# Design review: a minibinder against an immunity protein 35 domain

The starting design was a 66-residue minibinder that laid two helices against an immunity protein 35 domain-containing protein from Mycobacteriales. All structures and binding effects described here were computed, not measured.

Target sequence: MDYHQGMNGISKEAARARAESALADMGIGVEVSILDNSVLETETAWYFPYNSTEYIAHGTVSAALAGNLPVKVPKDGTAIGYDLPPGRR

Starting binder: PKWGPALPPQDQRLIDLVLDLARKDPAKRPEYLAKLEQFHANILKTPAKKEDAARLKAEIDKIKAL

The predicted pose of the binder on its target:
């Protein structure tokens, strides 16, 4: 049974909060922050790219991440994951 | 080096920066190579980035030979 609320109702702010919670739970051993200027919305999900807070704030290469997948927050309320956005490169 | 569309532009730029630093700075080369290995491991997890992973691996190997 499909949930329609998530496809139309999740604001950027609400989705971002869920993404931050997922990142905190991931426990990767380094503090991370969402790259707000790179957030992507599709019809079905929000995508939140992230990097280490240290790299974002200070350009510290030793703390930088690359190749990590953005947090995917489906609008239909299904499980948060990590995935490539469709279509755009 | 040319990177594929599955690798976001910000990742492409960062990888190119660290490759350049590893090439130009022998004193910090081990640190930069360790970072590049981390990037490679992340990229390798994503099948759509398979060619990017192979390209990065090749560049890392070239730098190790310096």

Residues belong to the binder unless marked as the target's. On helix 1, Leu14 rested against target Tyr55 and Ala64, while Asp11 and Ile15 met target Ala66. On helix 2, Phe39 covered target Ala64, Leu65 and Ala66. Asp11, Lys35, Asn42 and loop residue Lys49 hydrogen-bonded to the target backbone between Ser62 and Gly67. Each variant was made from the best design so far, called the parent.

## 1. Ala6Arg, Leu7Phe, Leu14Pro, Tyr32His

Leu14 lay against target Tyr55 and Ala64; the other three residues only grazed the target. Predicted affinity was far lower. Pro14 kept both neighbours, but proline lacks a backbone NH and may have distorted helix 1.

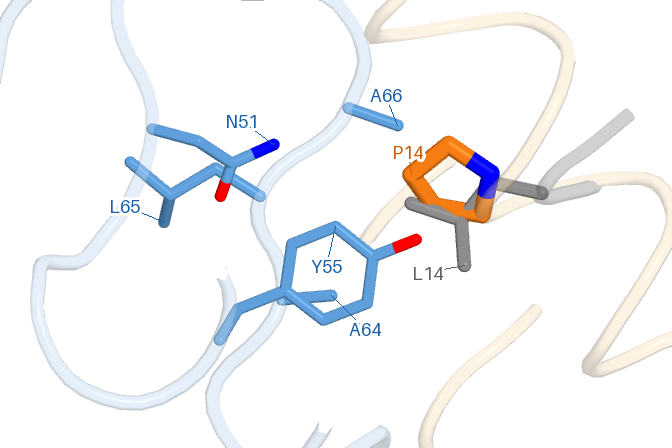
Leu14Pro near target Tyr55 and Ala64, with the old side chain gray, the new one orange and target residues blue. Only one of the repeated predictions is pictured each time, with dashes for its possible hydrogen bonds; the text goes by what most predictions agree on, which may be fewer bonds.

## 2. Gly4Ser, Phe39Tyr, Thr46Phe

Gly4 had no lasting contact, Phe39 covered target Ala64 to Ala66, and loop residue Thr46 met target Leu84. The modelled interface deteriorated sharply, leaving no reliable pose. Burying a tyrosine hydroxyl against that nonpolar patch is one possible cost.

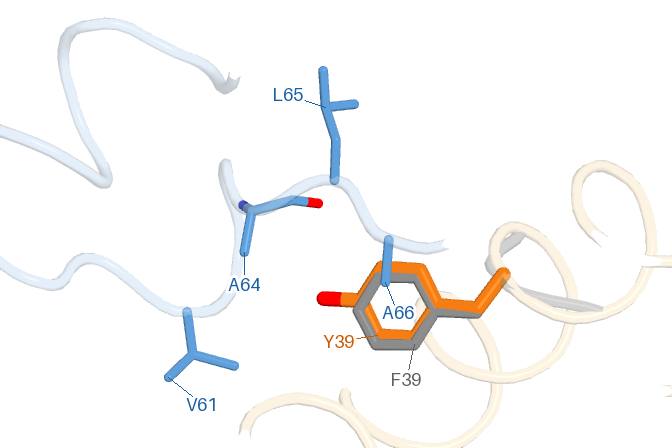
Phe39Tyr overlaid on the parent's pose, beside target Ala64, Leu65 and Ala66.

## 3. Pro5Glu, Asp11Tyr, Tyr32Leu, Lys49Ala

Pro5 touched target Arg89, Tyr32 skimmed target Val61, and Asp11 and Lys49 both bonded to the backbone of target Gly67. These substitutions were predicted to impair binding severely. The binder could not be placed with confidence, perhaps because both bonding side chains went at once.

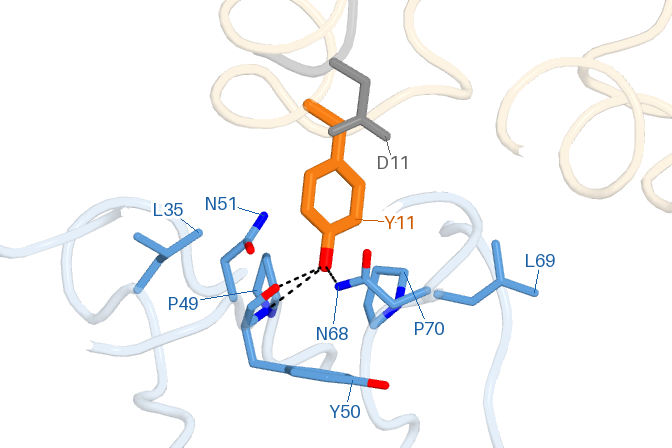
Asp11Tyr with target Tyr50, Asn51 and Asn68.

## 4. Asp11Leu, Phe39Val, Ile43His

Asp11 and Phe39 both contacted target Ala66, while Ile43 brushed target Gly67. Predicted affinity fell steeply, and the pose was uncertain. Leucine cannot replace aspartate's hydrogen bond, and valine covers less surface than phenylalanine; either could have mattered.

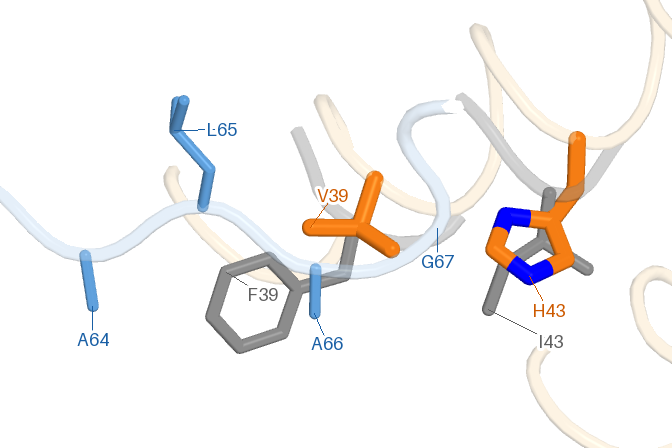
Phe39Val and Ile43His overlaid on the parent's pose, along target Ala64 to Gly67.

## 5. Pro5Asp, Leu17Ile, Tyr32Ile, Lys35Met

Lys35 bonded to the backbone of target Ser62 and Ala64, Pro5 met target Arg89, and the other two grazed target Val61. Modelled binding was greatly impaired, with no dependable pose. A plausible cause is that methionine lacks lysine's ability to donate hydrogen bonds to carbonyls.

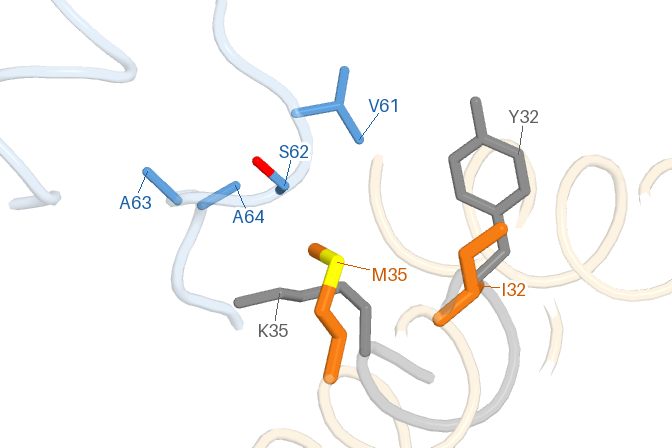
Lys35Met and Tyr32Ile beside target Val61 to Ala64.

## 6. Pro26Lys, His40Leu, Asn42Arg, Lys49Gln

Pro26 and His40 had no persistent contacts; Asn42 and Lys49 bonded to the target backbone at Ala66 and Gly67, respectively. Predicted affinity was essentially unchanged, and the parent stayed. Arg42 lay against target Gly67 and Gln49 skimmed target Leu84, suggesting that the two lost bonds were dispensable or compensated.

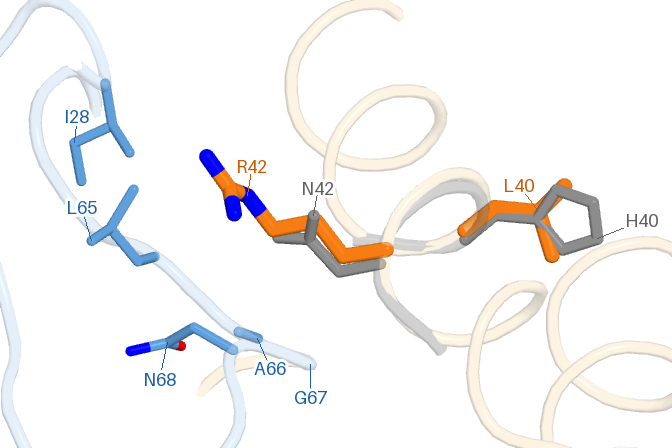
Asn42Arg and His40Leu with target Ala66, Gly67 and Asn68.

## 7. Ala6Ser, Leu7Phe, Leu17His

All three made marginal contacts: Ala6 with target Leu84 and Arg89, Leu7 with target Gly67, and Leu17 with target Val61. The modelled interface deteriorated. Ser6 gained a bond from its backbone to target Arg88 and the others stayed marginal, so the contacts do not explain the decline.

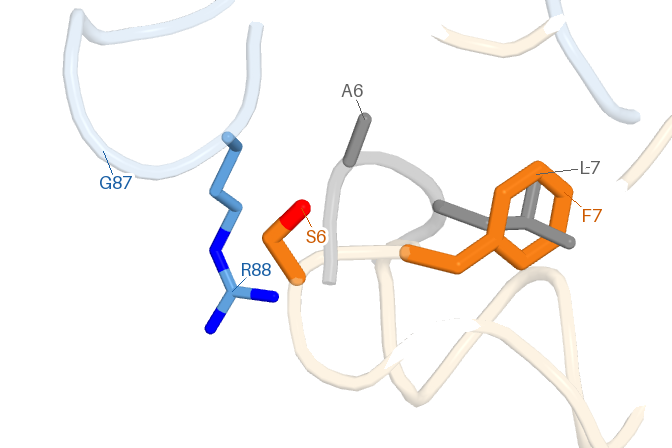
Ala6Ser and Leu7Phe near target Gly87 and Arg88, with the parent overlaid on the variant's pose.

## 8. Pro8Ser, Asn42Met, Thr46Phe

Pro8 had no regular partner, Asn42 bonded to target Ala66, and Thr46 touched target Leu84. This variant had much lower predicted affinity and no trustworthy pose. Methionine may suit the target backbone near position 42 less well than polar asparagine or arginine.

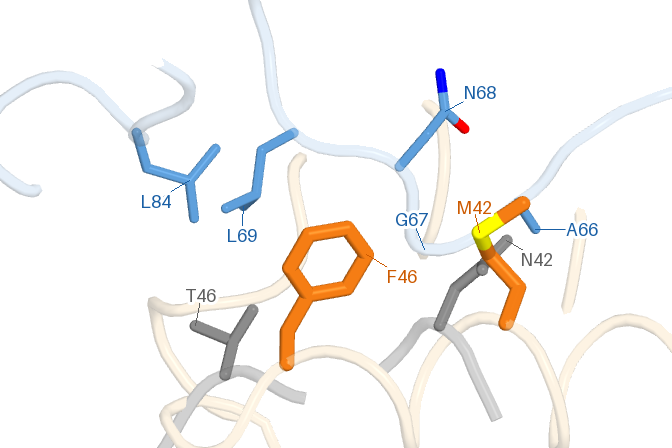
Asn42Met and Thr46Phe with target Gly67, Leu69 and Leu84.

## 9. Ala6Tyr, Asp11Met, Asn42Leu, Thr46Leu

Asp11 and Asn42 bonded to the target's loop backbone, while Thr46 and, faintly, Ala6 touched target Leu84. A large loss of affinity was predicted. No clear pose emerged, possibly because nonpolar side chains had replaced two hydrogen-bonding ones.

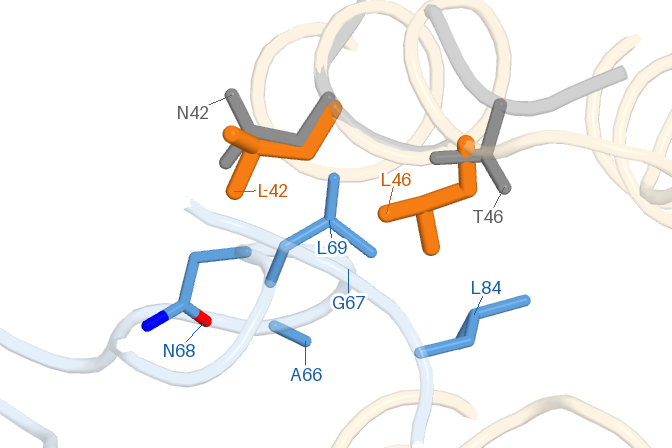
Asn42Leu and Thr46Leu overlaid on the parent's pose, near target Ala66, Gly67 and Leu84.

## 10. Val18Leu, Tyr32Phe, Asn42Met, Thr46Phe

Val18 and Tyr32 brushed target Val61, Asn42 bonded to target Ala66, and Thr46 met target Leu84. The combination was predicted to impair binding heavily, and its placement was unreliable. It shared Asn42Met and Thr46Phe with variant 8, casting suspicion on that pair without separating them.

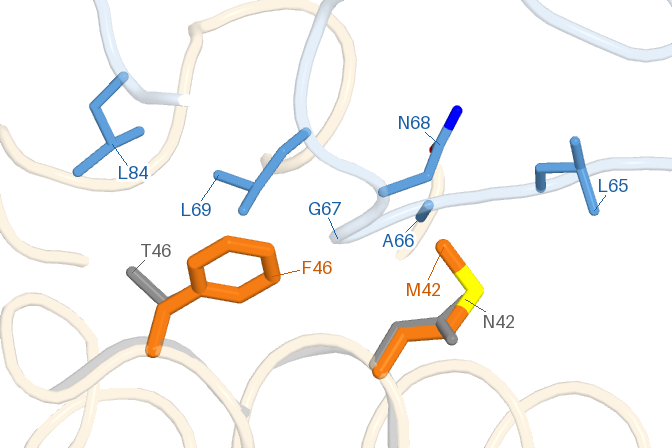
Asn42Met and Thr46Phe overlaid on the parent's pose, beside target Leu65 to Leu69 and Leu84.

## 11. Leu7Arg, Leu14Val, Ile15Met

Leu7 grazed target Gly67, Leu14 contacted target Tyr55 and Ala64, and Ile15 rested on target Ala66. Predicted affinity was lower. Val14 traded target Ala64 for Ala66, which Met15 scarcely reached. Poorer helix 1 packing may have outweighed new bonds from the backbone of Ala6 and Arg7 to target Arg88.

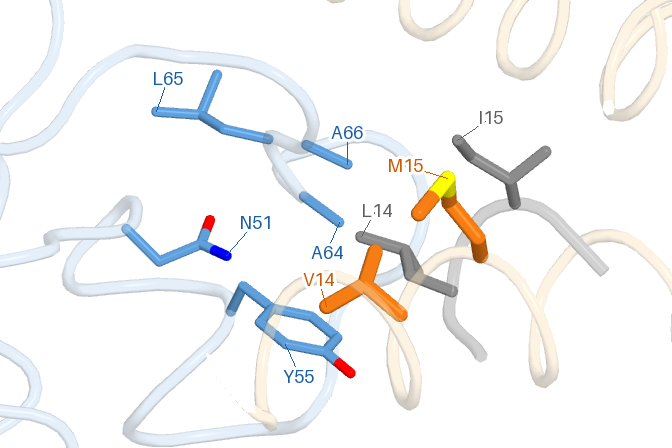
Leu14Val and Ile15Met with target Tyr55, Ala64 and Ala66.

## 12. Pro8Asp, Tyr32Phe, Leu44Ala

Neither loop residue Pro8 nor helix 2 residue Leu44 consistently reached the target, and Tyr32 only skimmed target Val61. The substitutions were predicted to improve binding, and this variant became the parent. Asp8 formed a salt bridge with target Arg88. Since Phe32 and Ala44 made no lasting contact, that charge pair is the likeliest reason, though it was never tested alone.

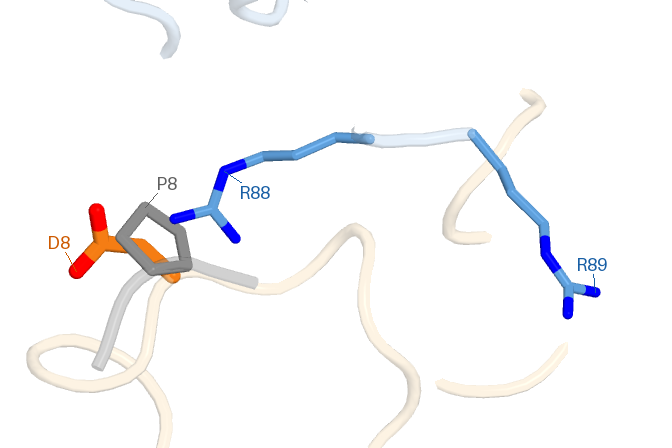
Pro8Asp beside target Arg88 and Arg89.

## 13. Asn42Arg, Thr46Phe, Lys49Gln

Asn42 and Lys49 bonded to target Ala66 and Gly67, respectively, and Thr46 touched target Leu84. The modelled interface improved, and all three substitutions were carried forward.

The binder shifted. Arg42 lay along target Gly67 and Leu69 and bonded to the backbone of target Asn68. Phe46 nestled among target Leu69, Leu84 and Arg89, and Gln49 bonded to the backbone of target Arg88. Leu17 and Leu21 gained packing with target Val61, while Asp11 lost its contacts.

Arg42 and Gln49 had appeared in neutral variant 6, and Phe46 in three much poorer variants, so the gain probably depended on their combination or on the new parent.

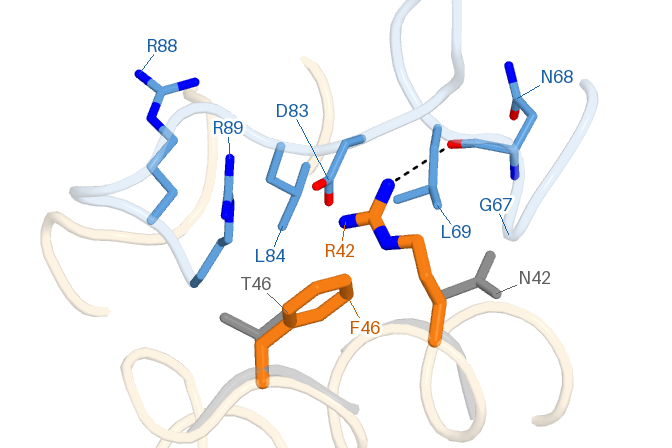
Thr46Phe and Asn42Arg near target Asn68, Leu69 and Leu84, with the parent overlaid on the variant's pose.

## 14. Ala6Gln, Asp8Tyr, Leu14Trp

Asp8 paired with target Arg88, which Ala6 brushed, and Leu14 sat against target Tyr55 and Ala64. Predicted affinity dropped sharply. Tyr8 reached target Pro49 and Pro70, and Trp14 added target Ala66, but the salt bridge was gone. Wider packing apparently could not replace it.

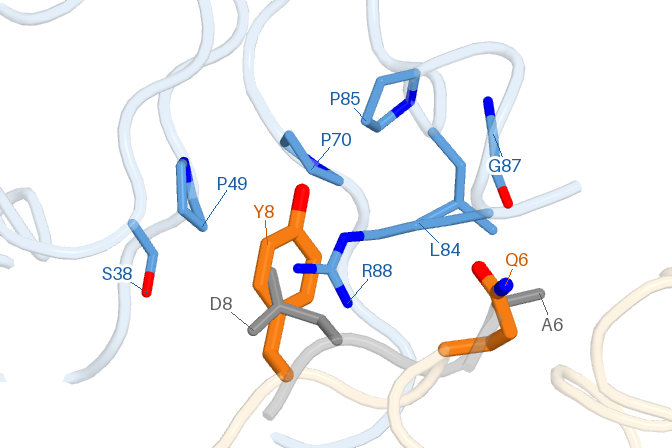
Asp8Tyr and Ala6Gln with target Pro49, Pro70 and Arg88.

## 15. Asp8Trp, Val18Leu, Pro47Gln, Ala48Glu

Asp8 held target Arg88, Val18 met target Val61, Pro47 grazed target Arg89, and Ala48 contacted both arginines. The variant was predicted to impair binding. Trp8 spread over target Leu40 and nearby prolines, and Glu48 bonded to the backbone of target Gly87. Losing the salt bridge is again a likely cost.

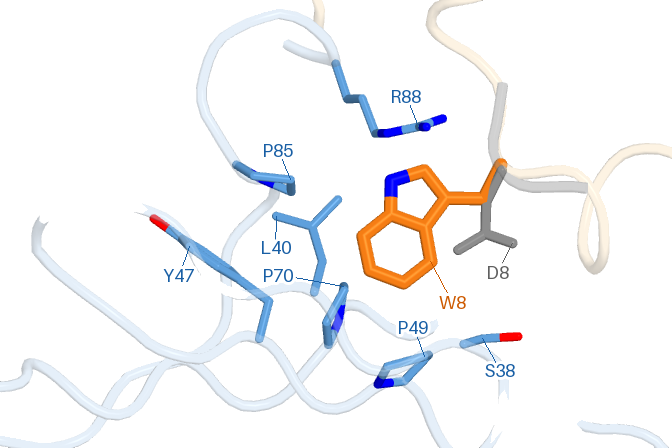
Asp8Trp among target Leu40, Pro49, Pro70, Pro85 and Arg88.

## 16. Ala6Gln, Asp8Tyr, Leu17Phe

Ala6 skimmed target Gly87 and Arg88, Asp8 paired with that arginine, and Leu17 rested on target Val61. The modelled interface deteriorated greatly. Phe17 kept its neighbour, but Tyr8 offered no charge and Lys35 lost hold of target Ser62. All three aromatic variants at position 8 had thus fared worse, consistent with a preference for the acid.

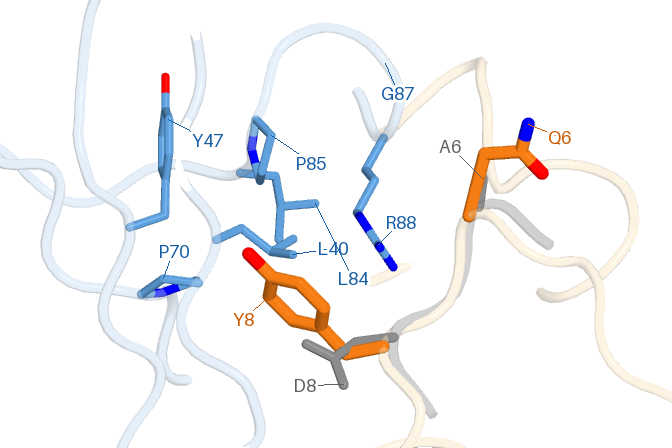
Asp8Tyr and Ala6Gln with target Leu40, Pro70 and Arg88.

## 17. Leu14Val, Lys35His, Arg42Leu

Leu14 contacted target Tyr55 and Ala64, Lys35 bonded to target Ser62 and Ala64, and Arg42 bonded to target Asn68. Computed affinity was far lower. In a shifted pose, Val14 lost target Tyr55, His35 bonded only to target Ala64, and Leu42 touched only target Gly67. Asp11 regained its original contacts, apparently too little to offset those losses.

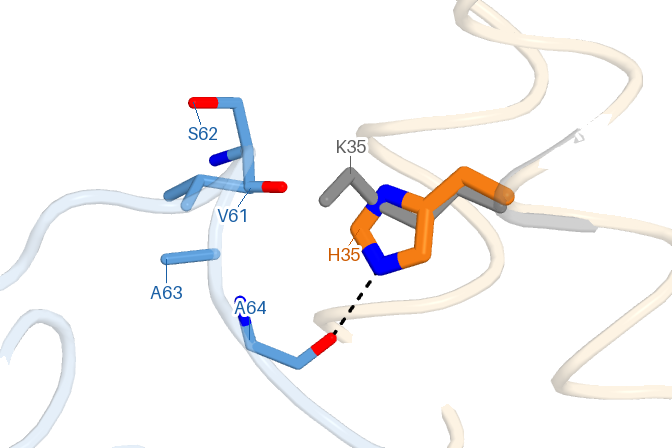
Lys35His near target Ser62 and Ala64, with the parent overlaid on the variant's pose.

## 18. Pro5Ser, Gln10Thr, Leu21Lys, Gln38Arg

Pro5 no longer had a stable contact. On helix 1, Gln10 met target Leu35 and Leu21 met target Val61; on helix 2, Gln38 touched target Ala66. Predicted affinity was higher, and the variant was kept. Lys21 and Arg38 preserved their packing, presumably through their aliphatic stems, while Thr10 made only faint contact. Phe32 gained target Ser62 and Lys35 gained target Ala66, hinting at a closer fit of helix 2 that no single substitution explains.

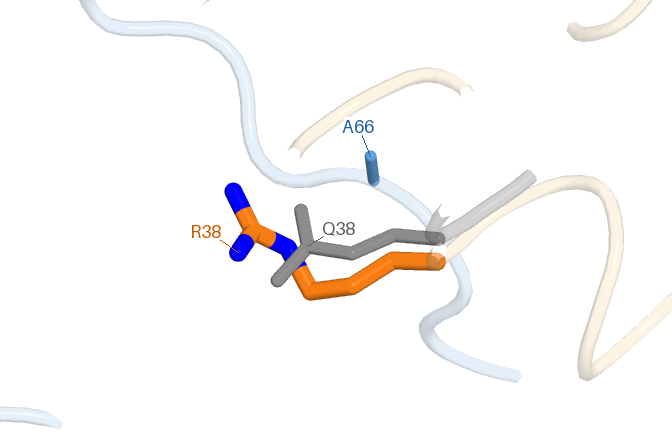
Gln38Arg beside target Ala66.

## What the predictions favor

Variant 18 was the best design, combining the substitutions of variants 12, 13 and 18. Its interface was confidently modelled, and its predicted affinity was far above the starting design's.

Final binder: PKWGSALDPTDQRLIDLVLDKARKDPAKRPEFLAKLERFHARIAKFPAQKEDAARLKAEIDKIKAL

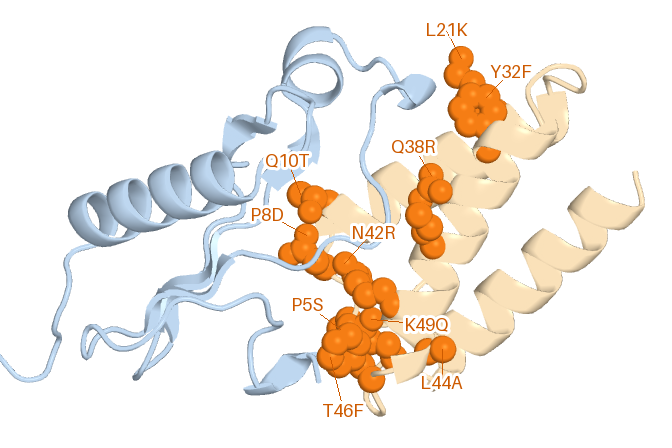
The final complex, with the target pale blue, the binder pale orange and side chains that differ from the start as orange spheres.

Because substitutions always came in groups, individual preferences remain inferences. The predictions favor nonpolar Leu14, Leu17 and Val18 over the patch formed by target Tyr55, Val61 and Ala64. Aromatic rings extend the packing: Phe32 on target Val61 and Ser62, Phe39 on target Ala66, and Phe46, when accompanied by Arg42 and Gln49, on target Leu69 and Leu84.

They also favor an acid at position 8 facing target Arg88, and long hydrogen-bond donors for the target backbone: Lys35 for target Ser62 and Ala64, Arg42 for target Asn68, and Gln49 for target Arg88.

They argue against aromatics at position 8, replacing Leu14, Lys35 or Phe39, and nonpolar residues at position 42. Extra packing bought at the price of the salt bridge never improved predicted binding.